# A nanobody interface with a RidA family protein

This site on a RidA family protein from Bacteroidota poses a mixed chemical problem. Aromatic and aliphatic side chains lie among charged groups and exposed loop backbone, so a binder must cover nonpolar surface while offering partners to the polar groups it shields from water. The binder here is a nanobody (VHH). Structures and outcomes alike come from computation, not experiment.

Target sequence: MRQNYSSGTVWENTLGYSRCVRVGNFIKVSGTTAVNEKGEITGDTVYEQCHIIFKKIEHALTMAGSSMDHVVSSRIYLTDINGWQEAGKAHAEVFNDVRPAATMVAVSALIDPRMLVEIEVEAFIHY

Starting nanobody: QVQLQESGGGLVQPGGSLRLSCAASGFTLSDYAMSWVRQAPGEGREWVSVIDERFNFLYYVDSVKGRFTIARDNVKNTLYLLMDSLKSDDTAVYYCAKEAAFDADPGGTYWGQGTQVTVSS

Predicted structure:
């Protein structure tokens, strides 16, 4: 059983993607940035943007019938690798008890230069 | 302050043409993805066309391909929708929109007030 969850944005309609996809107990959340509901990039630091992103990821997981407790993999993409300690601090505060497999790398750019970090996760519901 | 003002709608016969305009202020139009969105009575929003010059991105919904053209005048900071070969199914309120940055979450789109297009004989 496969379910695609949408947030109704122009980008999902025009670029052919979903907010997240659930296949059985597996859930993949699309890359998420610190864009607020007004379309503004919020958070002045990597640390602040990470926490904004994790709240948005939690909401997407809840929409798919899951939670942050089910996260098995996280990938953090930075525009500057020197932000790794800030990203690591935010990740630890959210996932210290969950401890997903993790990747953190720098990339040459994100889609908007004000975005310092983008995060994607995979989750698996287990009992 | 972001403002979008649509104009150019009206009553037109099938097969006719219209040019919609969207005067933008408070931001530089070419720095954002811009769209035309239409809504017929009792129906949801439909993205008709999207342009983002930063990435050479251009989109048209299948029902308007070959008939509608999105264009802009960066000197006037104005977005256009050139509508040819109009059909009754094109009847809707047409909105200009400044789209949010790429993200899977809703919100952040700024909408104009809309302009009515009515196609009837």
């Amino acid at each position: 059983m496969r379910q695609n969850y949408s947030s109704g944005t122009v980008w999902e309609n025009t670029l052919g993607y979903s907010r997240c996809v659930r296949v059985g107990n597996f859930i993949k959340v699309s890359g998420t940035t610190a864009v607020n509901e007004k379309g503004e990039i919020t958070g002045d630091t990597v640390y602040e943007q990470c926490h904004i992103i994790f709240k948005k990821i939690e909401h997407a997981l809840t929409m798919a019938g899951s939670s942050m407790d089910h996260v098995v993999s996280s990938r953090i993409y930075l525009t500057d690798i020197n932000g790794w300690q800030e990203a690591g601090k935010a990740h630890a505060e959210v996932f210290n008890d969950v401890r997903p497999a993790a990747t953190m790398v720098a990339v040459s750019a994100l889609i908007d230069p004000r975005m310092l970090v983008e995060i994607e996760v995979e989750a698996f519901i287990h009992y | 302050q972001v403002q979008l003002q649509e104009s150019g709608g009206g009553l037109v016969q099938p097969g006719g043409s219209l040019r919609l305009s969207c005067a933008a202020s408070g931001f530089t139009l070419s720095d954002y993805a811009m769209s035309w969105v239409r809504q017929a009575p009792g129906e949801g929003r439909e993205w008709v066309s999207v342009i983002d010059e930063r990435f050479n991105f251009l989109y048209y919904v299948d029902s308007v391909k070959g008939r509608f053209t999105i264009a802009r005048d960066n000197v006037k900071n104005t977005l256009y929708l050139l509508m040819d070969s109009l059909k009754s199914d094109d009847t809707a309120v047409y909105y200009c929109a400044k789209e949010a940055a790429f993200d899977a979450d809703p919100g952040g789109t700024y909408w104009g007030q809309g302009t009515q297009v009515t196609v009837s004989s």

Numbering is sequential along each chain and follows no antibody scheme. Each design is built from and compared with the current lead, initially the starting nanobody. All changes are in the binder.

## Around the target's Trp11 helix

Design 1 has leucine in place of Phe57 in CDR2 and tyrosine in place of Asp105 in CDR3, and is predicted to impair binding. In the current lead, Phe57 rests against target Trp11 and Leu15, and Asp105 against target Lys56. The new complex cannot be modelled reliably, so its contacts are unknown.

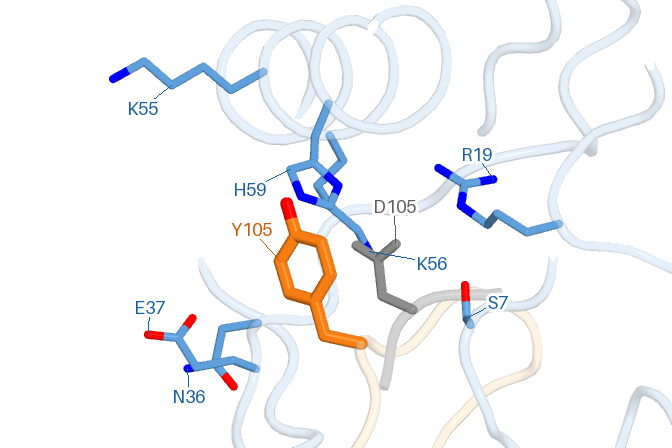
Tyrosine in place of Asp105, with the old side chain gray, the new one orange and target residues, including Arg19 and Lys56, blue. Each close-up shows one of several predicted models, with close polar atoms joined by dashes; the text follows the consensus of the predictions, so the two can differ.

Design 2, with isoleucine in place of Phe57 and phenylalanine in place of Pro106 in CDR3, is also predicted to impair binding. It removes the ring beside target Trp11 and adds bulk where proline meets target Ser7. No dependable structure emerges, and either change could be responsible.

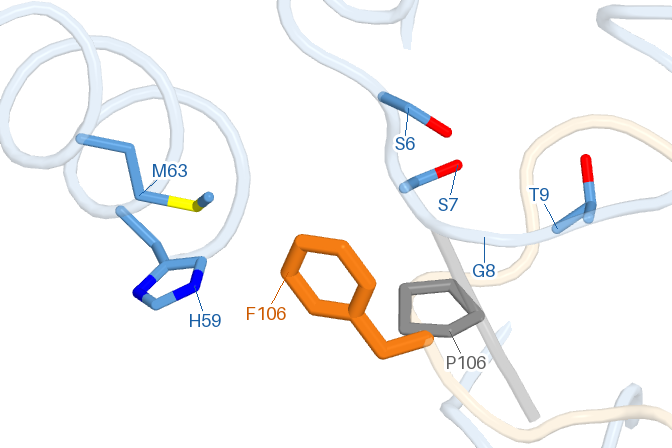
Phenylalanine in place of Pro106, near target Ser7, Gly8 and Thr9.

Isoleucine in place of Val50 in CDR2 and alanine in place of Tyr110 in CDR3 are together predicted to impair binding in design 3. Val50 only grazes target Val10 and Thr14, and Tyr110 has no consistent partner. With the new arrangement uncertain, the contacts do not explain the result.

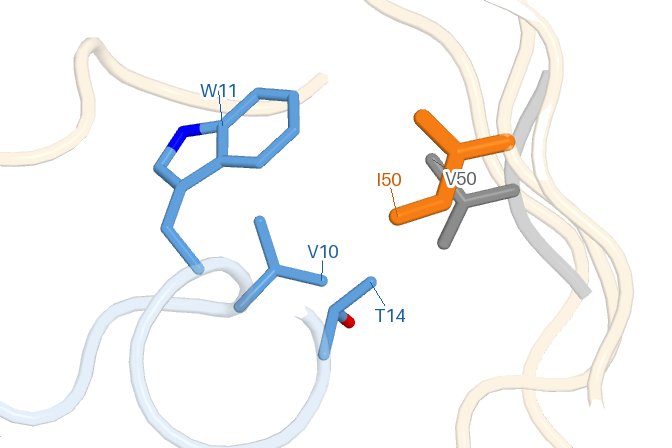
Isoleucine in place of Val50, near target Val10, Trp11 and Thr14.

Design 4 pairs aspartate in place of Ala33 in CDR1 with lysine in place of Tyr110, which is predicted to impair binding. Ala33 lies against target Trp11, where burying a carboxylate could be costly. No reliable model supports that inference, and the lysine may contribute.

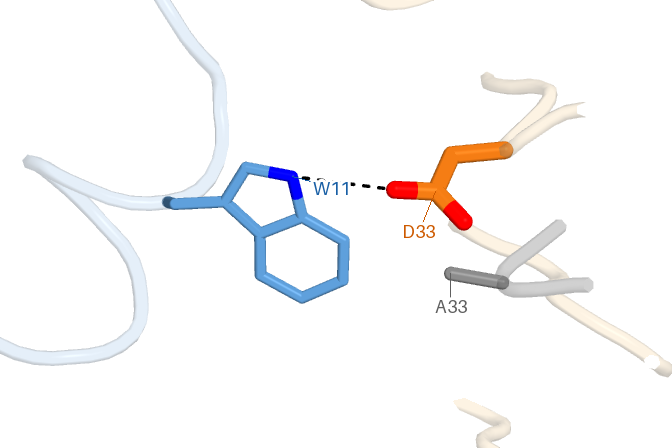
Aspartate in place of Ala33, beside target Trp11.

In design 5, leucine in place of Phe57 is by itself predicted to impair binding. The binder's placement becomes uncertain, and this change alone could account for design 1. A flat aromatic ring probably covers target Trp11 and Leu15 better than a branched aliphatic chain does.

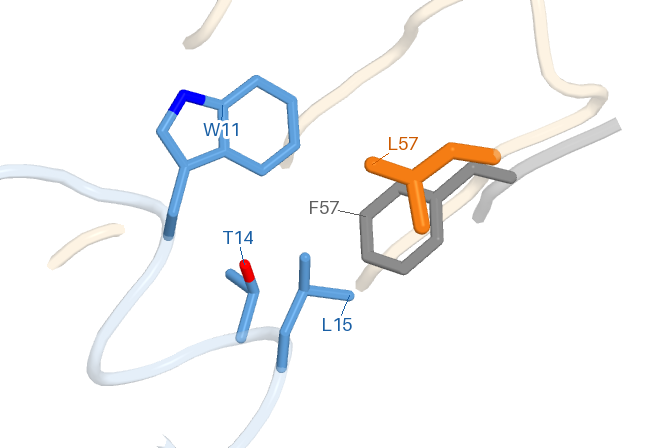
Leucine in place of Phe57, near target Trp11, Thr14 and Leu15.

Design 6 has isoleucine in place of Phe102 in CDR3 and leaves predicted binding about the same. Phenylalanine touches target Trp11, Leu15, Tyr17 and Ile111, whereas isoleucine keeps only Trp11 and Ile111. A new salt bridge from binder Arg54 to target Asp112 may compensate. The starting nanobody remains the current lead.

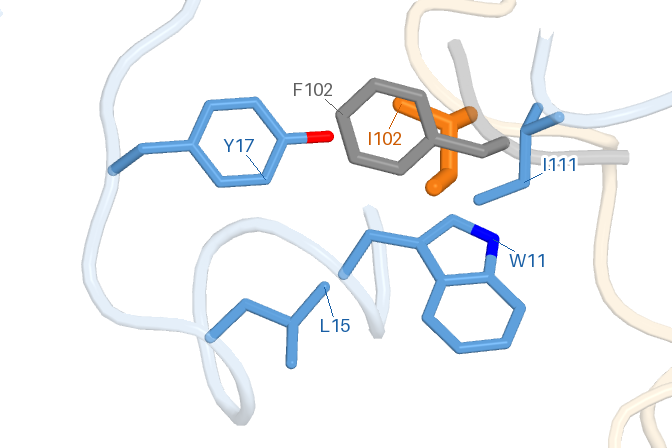
Isoleucine in place of Phe102, among target Trp11, Leu15, Tyr17 and Ile111.

## CDR3 and the CDR2 edge

Design 7 combines isoleucine in place of Ala33 with methionine in place of Asp103 in CDR3, and is predicted to impair binding. Asp103 hydrogen-bonds to target Thr33 and forms a salt bridge with target Lys56, roles that methionine cannot fill. Isoleucine might also crowd target Trp11, but the model is too uncertain to tell.

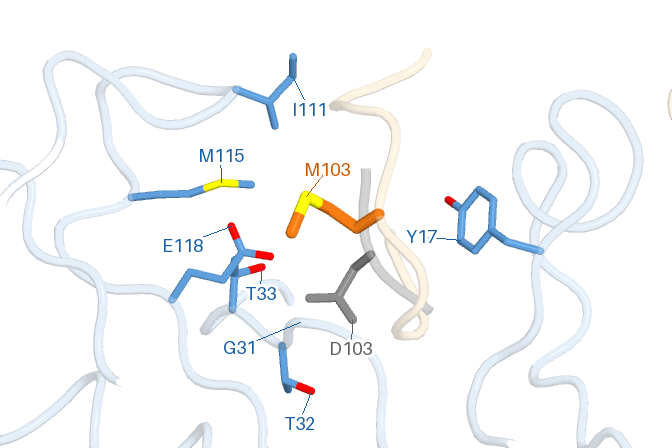
Methionine in place of Asp103, near target Gly31, Thr32 and Thr33.

Phenylalanine in place of Leu29 in CDR1 and serine in place of Pro106 are together predicted to improve binding, making design 8 the current lead. Neither residue at position 29 steadily engages the target. Serine trades proline's contact with target Ser7 for a light brush against Ser7, Thr9 and Glu37.

Elsewhere, binder Ala100 meets target Gly39, Ala101 gains a backbone hydrogen bond to that glycine, and Arg54 pairs with target Asp112, while binder Gly108 loses its backbone bond to target Glu37. Removing proline may let CDR3 settle differently, although neither change is isolated.

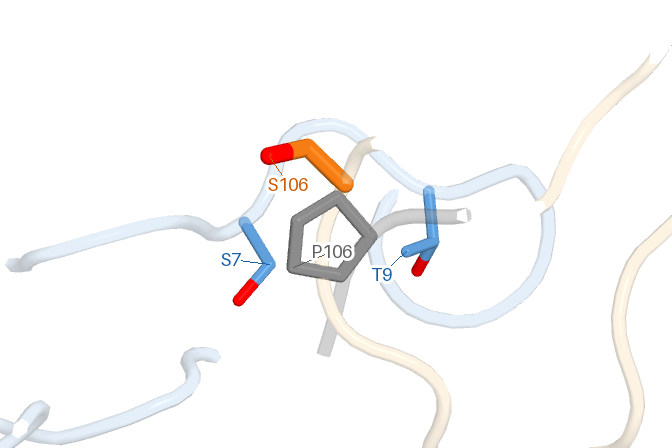
Serine in place of Pro106, near target Ser7 and Thr9.

Design 9, with glutamate in place of Phe55 in CDR2 and leucine in place of Ser106, is predicted to impair binding. Leucine reaches target Ser7, but glutamate gives up the ring's contacts with target Ile111 and Asp112, perhaps repelled by the aspartate. The Arg54 salt bridge also disappears, as does the contact between binder framework Trp47 and target Asn13.

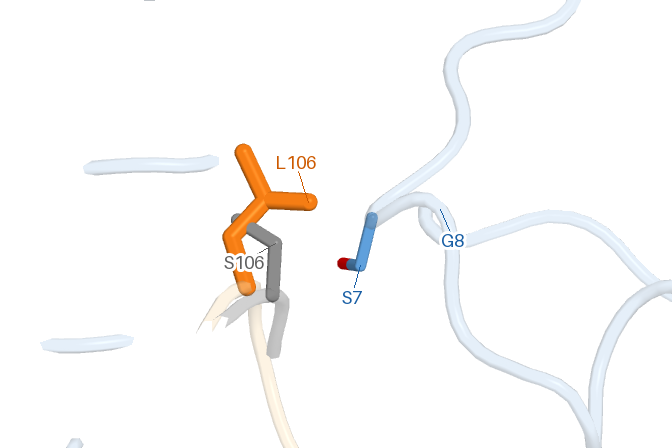
Leucine in place of Ser106, near target Ser7 and Gly8.

With glutamine in place of Arg54 and valine in place of Phe55, both in CDR2, design 10 shows little change in predicted binding and is not retained. Neither new residue holds a steady contact. Arg54 pairs with target Asp112 but also sits near target Arg114, so relief of repulsion may offset the lost interactions.

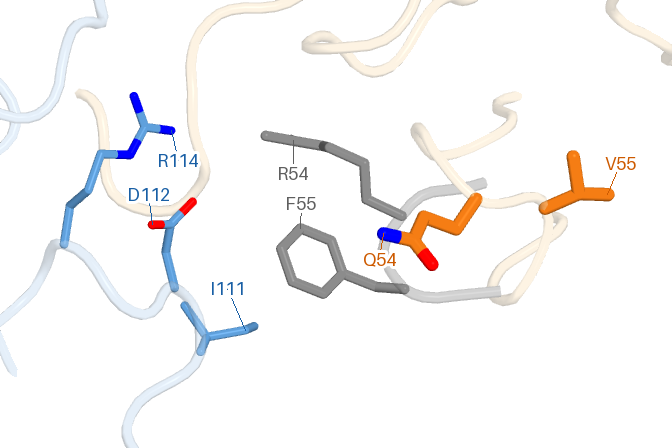
Glutamine in place of Arg54 and valine in place of Phe55, near target Ile111, Asp112 and Arg114.

Valine in place of Glu99 in CDR3, the only change in design 11, is predicted to impair binding greatly. Glu99 lies against target Val10, and the variant yields no trustworthy complex. That contact hardly explains so large an effect; the branched valine may disturb the loop's shape.

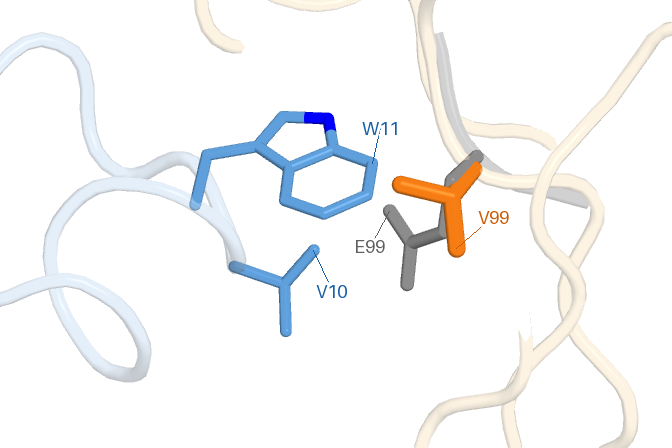
Valine in place of Glu99, near target Val10 and Trp11.

Design 12 carries serine in place of Asp103 and tyrosine in place of Asp105, a pair predicted to impair binding. In the current lead, both aspartates form salt bridges with target Arg19, and Asp103 also engages target Lys56, Thr32 and Thr33. The new geometry is unresolved, but lost charge complementarity is a plausible cause.

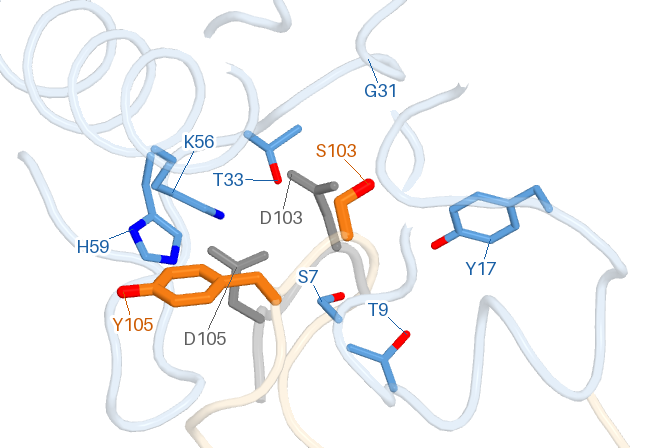
Serine in place of Asp103 and tyrosine in place of Asp105, near target Tyr17, Thr33 and Lys56.

## The target loop from Val35 to Ile41

Design 13 places glycine in place of Ala100 and histidine in place of Ala101 in CDR3, and is predicted to improve binding. Glycine gives up contact with target Gly39 but keeps the backbone hydrogen bond to target Trp11. Histidine preserves alanine's contacts with target Val35 and Ile41 and its backbone bond to Gly39, while spreading over Gly39 and Glu40.

Binder Gly108 regains its bond to target Glu37, although Asp103 loses a backbone bond to target Arg19. Fuller coverage of the loop may explain the gain. Both changes enter the current lead.

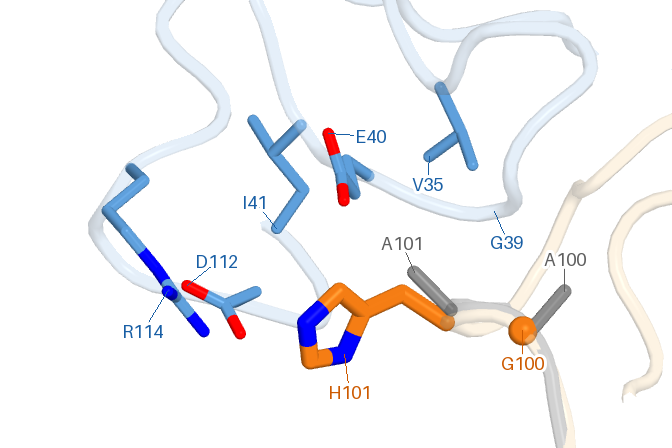
Histidine in place of Ala101 and glycine in place of Ala100, with target Val35, Gly39, Glu40 and Ile41.

Tyrosine in place of His101 and serine in place of Gly108, also in CDR3, are predicted to impair binding severely in design 14. Tyrosine hydrogen-bonds to target Asp112 and Arg114, and serine touches target Lys38, but the backbone bonds to target Gly39 and Glu37 vanish. Binder Trp47 also parts from target Thr9 and Asn13. The new contacts apparently cannot make up for these losses.

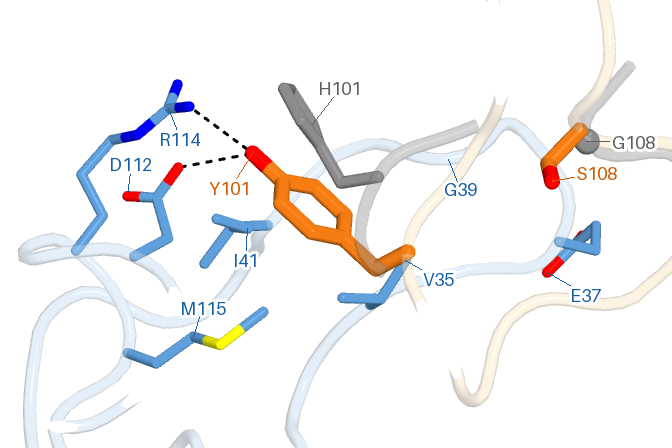
Tyrosine in place of His101 and serine in place of Gly108, with target Glu37, Gly39, Asp112 and Arg114.

Design 15 has arginine in place of Lys98 in CDR3 and phenylalanine in place of Gly108, and is likewise predicted to impair binding greatly. Lys98 has no regular target partner, whereas Gly108 bonds to the backbone of target Glu37. No credible complex results. Together with design 14, this suggests that position 108 has little tolerance for a side chain, though neither design isolates it.

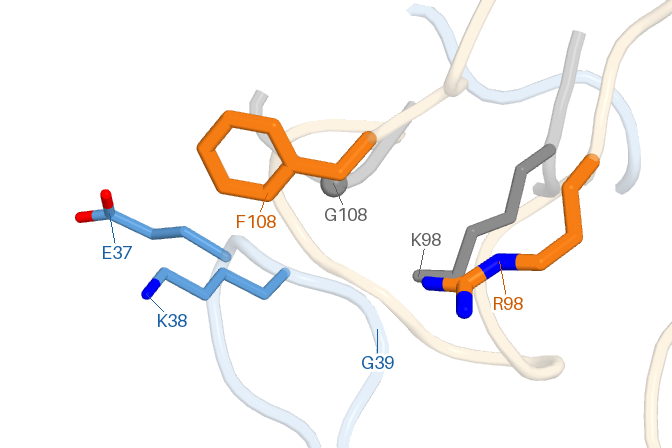
Phenylalanine in place of Gly108 and arginine in place of Lys98, with target Glu37, Lys38 and Gly39.

## The surface spanning target Trp11 and Ile111

In design 16, phenylalanine in place of Asp52 in CDR2 and proline in place of Phe102 are predicted to improve binding. Phe52 settles against target Trp11, which aspartate only skims. Proline keeps contact with Trp11 but not with target Leu15, Tyr17 or Ile111, and binder Asp105 loses its salt bridge to target Arg19. Added aromatic contact or a stiffer CDR3 may outweigh these losses. The current lead takes both changes.

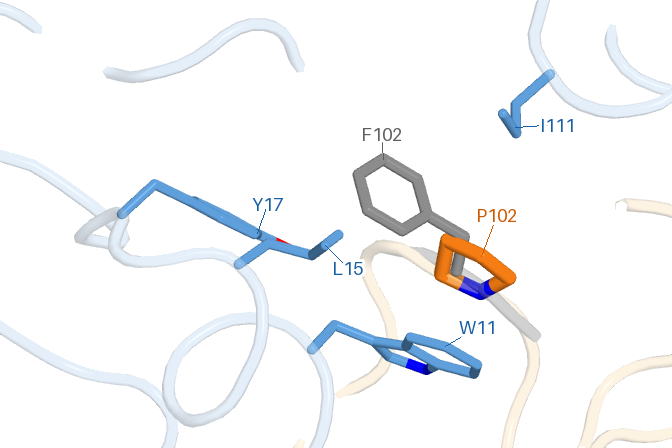
Proline in place of Phe102, with target Trp11, Leu15, Tyr17 and Ile111.

Design 17, with leucine in place of Phe55 and proline in place of Ala104 in CDR3, leaves predicted binding essentially unchanged and is set aside. Leucine maintains contact with target Ile111. Where alanine makes only glancing contacts, proline meets target Tyr17, Arg19, Ser30 and Gly31, and its backbone bonds to target Ser7. However, binder Asp103 loses its salt bridge to target Arg19, its contact with Thr32 and its backbone bond to Lys56, possibly cancelling the gains.

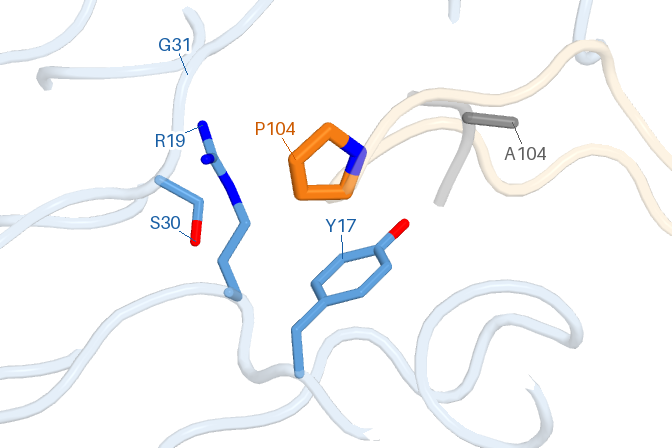
Proline in place of Ala104, with the old binder laid onto the new pose, near target Tyr17, Arg19, Ser30 and Gly31.

Leucine in place of Phe55, alone in design 18, is predicted to improve binding and is kept. Both side chains lie against target Ile111, so the contacts do not explain the gain. The comparison suggests that Pro104 offsets this benefit in design 17.

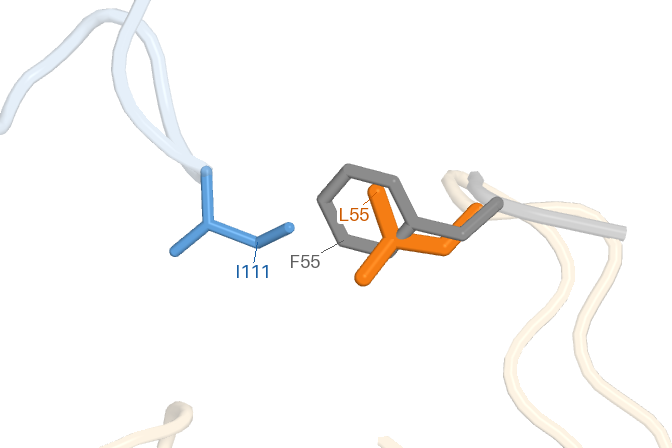
Leucine in place of Phe55, beside target Ile111.

## The whole interface

Design 18 is the best overall. It is predicted to improve binding greatly over the starting nanobody, and its interface is modelled with confidence. It carries Phe29, Phe52, Leu55, Gly100, His101, Pro102 and Ser106.

Final nanobody: QVQLQESGGGLVQPGGSLRLSCAASGFTFSDYAMSWVRQAPGEGREWVSVIFERLNFLYYVDSVKGRFTIARDNVKNTLYLLMDSLKSDDTAVYYCAKEGHPDADSGGTYWGQGTQVTVSS

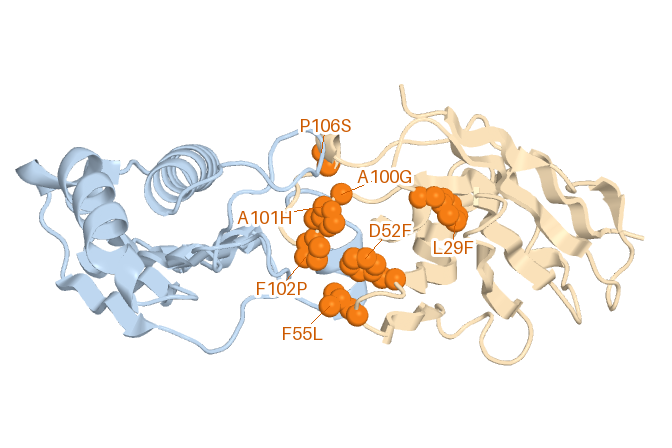
The final complex, with the target pale blue, the binder pale orange and side chains that differ from the start as orange spheres.

The predictions favor a nonpolar surround for target Trp11, formed by the binder's small Ala33, aromatic Phe52 and Phe57, and a residue at 102 that need not be aromatic. Leucine at 55 suits target Ile111. They also favor keeping Glu99 beside target Val10, and Asp103 against target Arg19, Thr33 and Lys56. Backbone hydrogen bonds from binder Gly100, His101, Ser106 and Gly108 reach target Trp11, Gly39, Ser7 and Glu37, respectively.

The clearest changes to avoid are leucine at 57 and valine at 99. Paired changes argue more tentatively against bulk or charge at 33, an acid at 55, loss of the carboxylate at 103, large hydrophobic residues at 106, and side chains at 101 or 108 that disrupt backbone pairing with the target loop.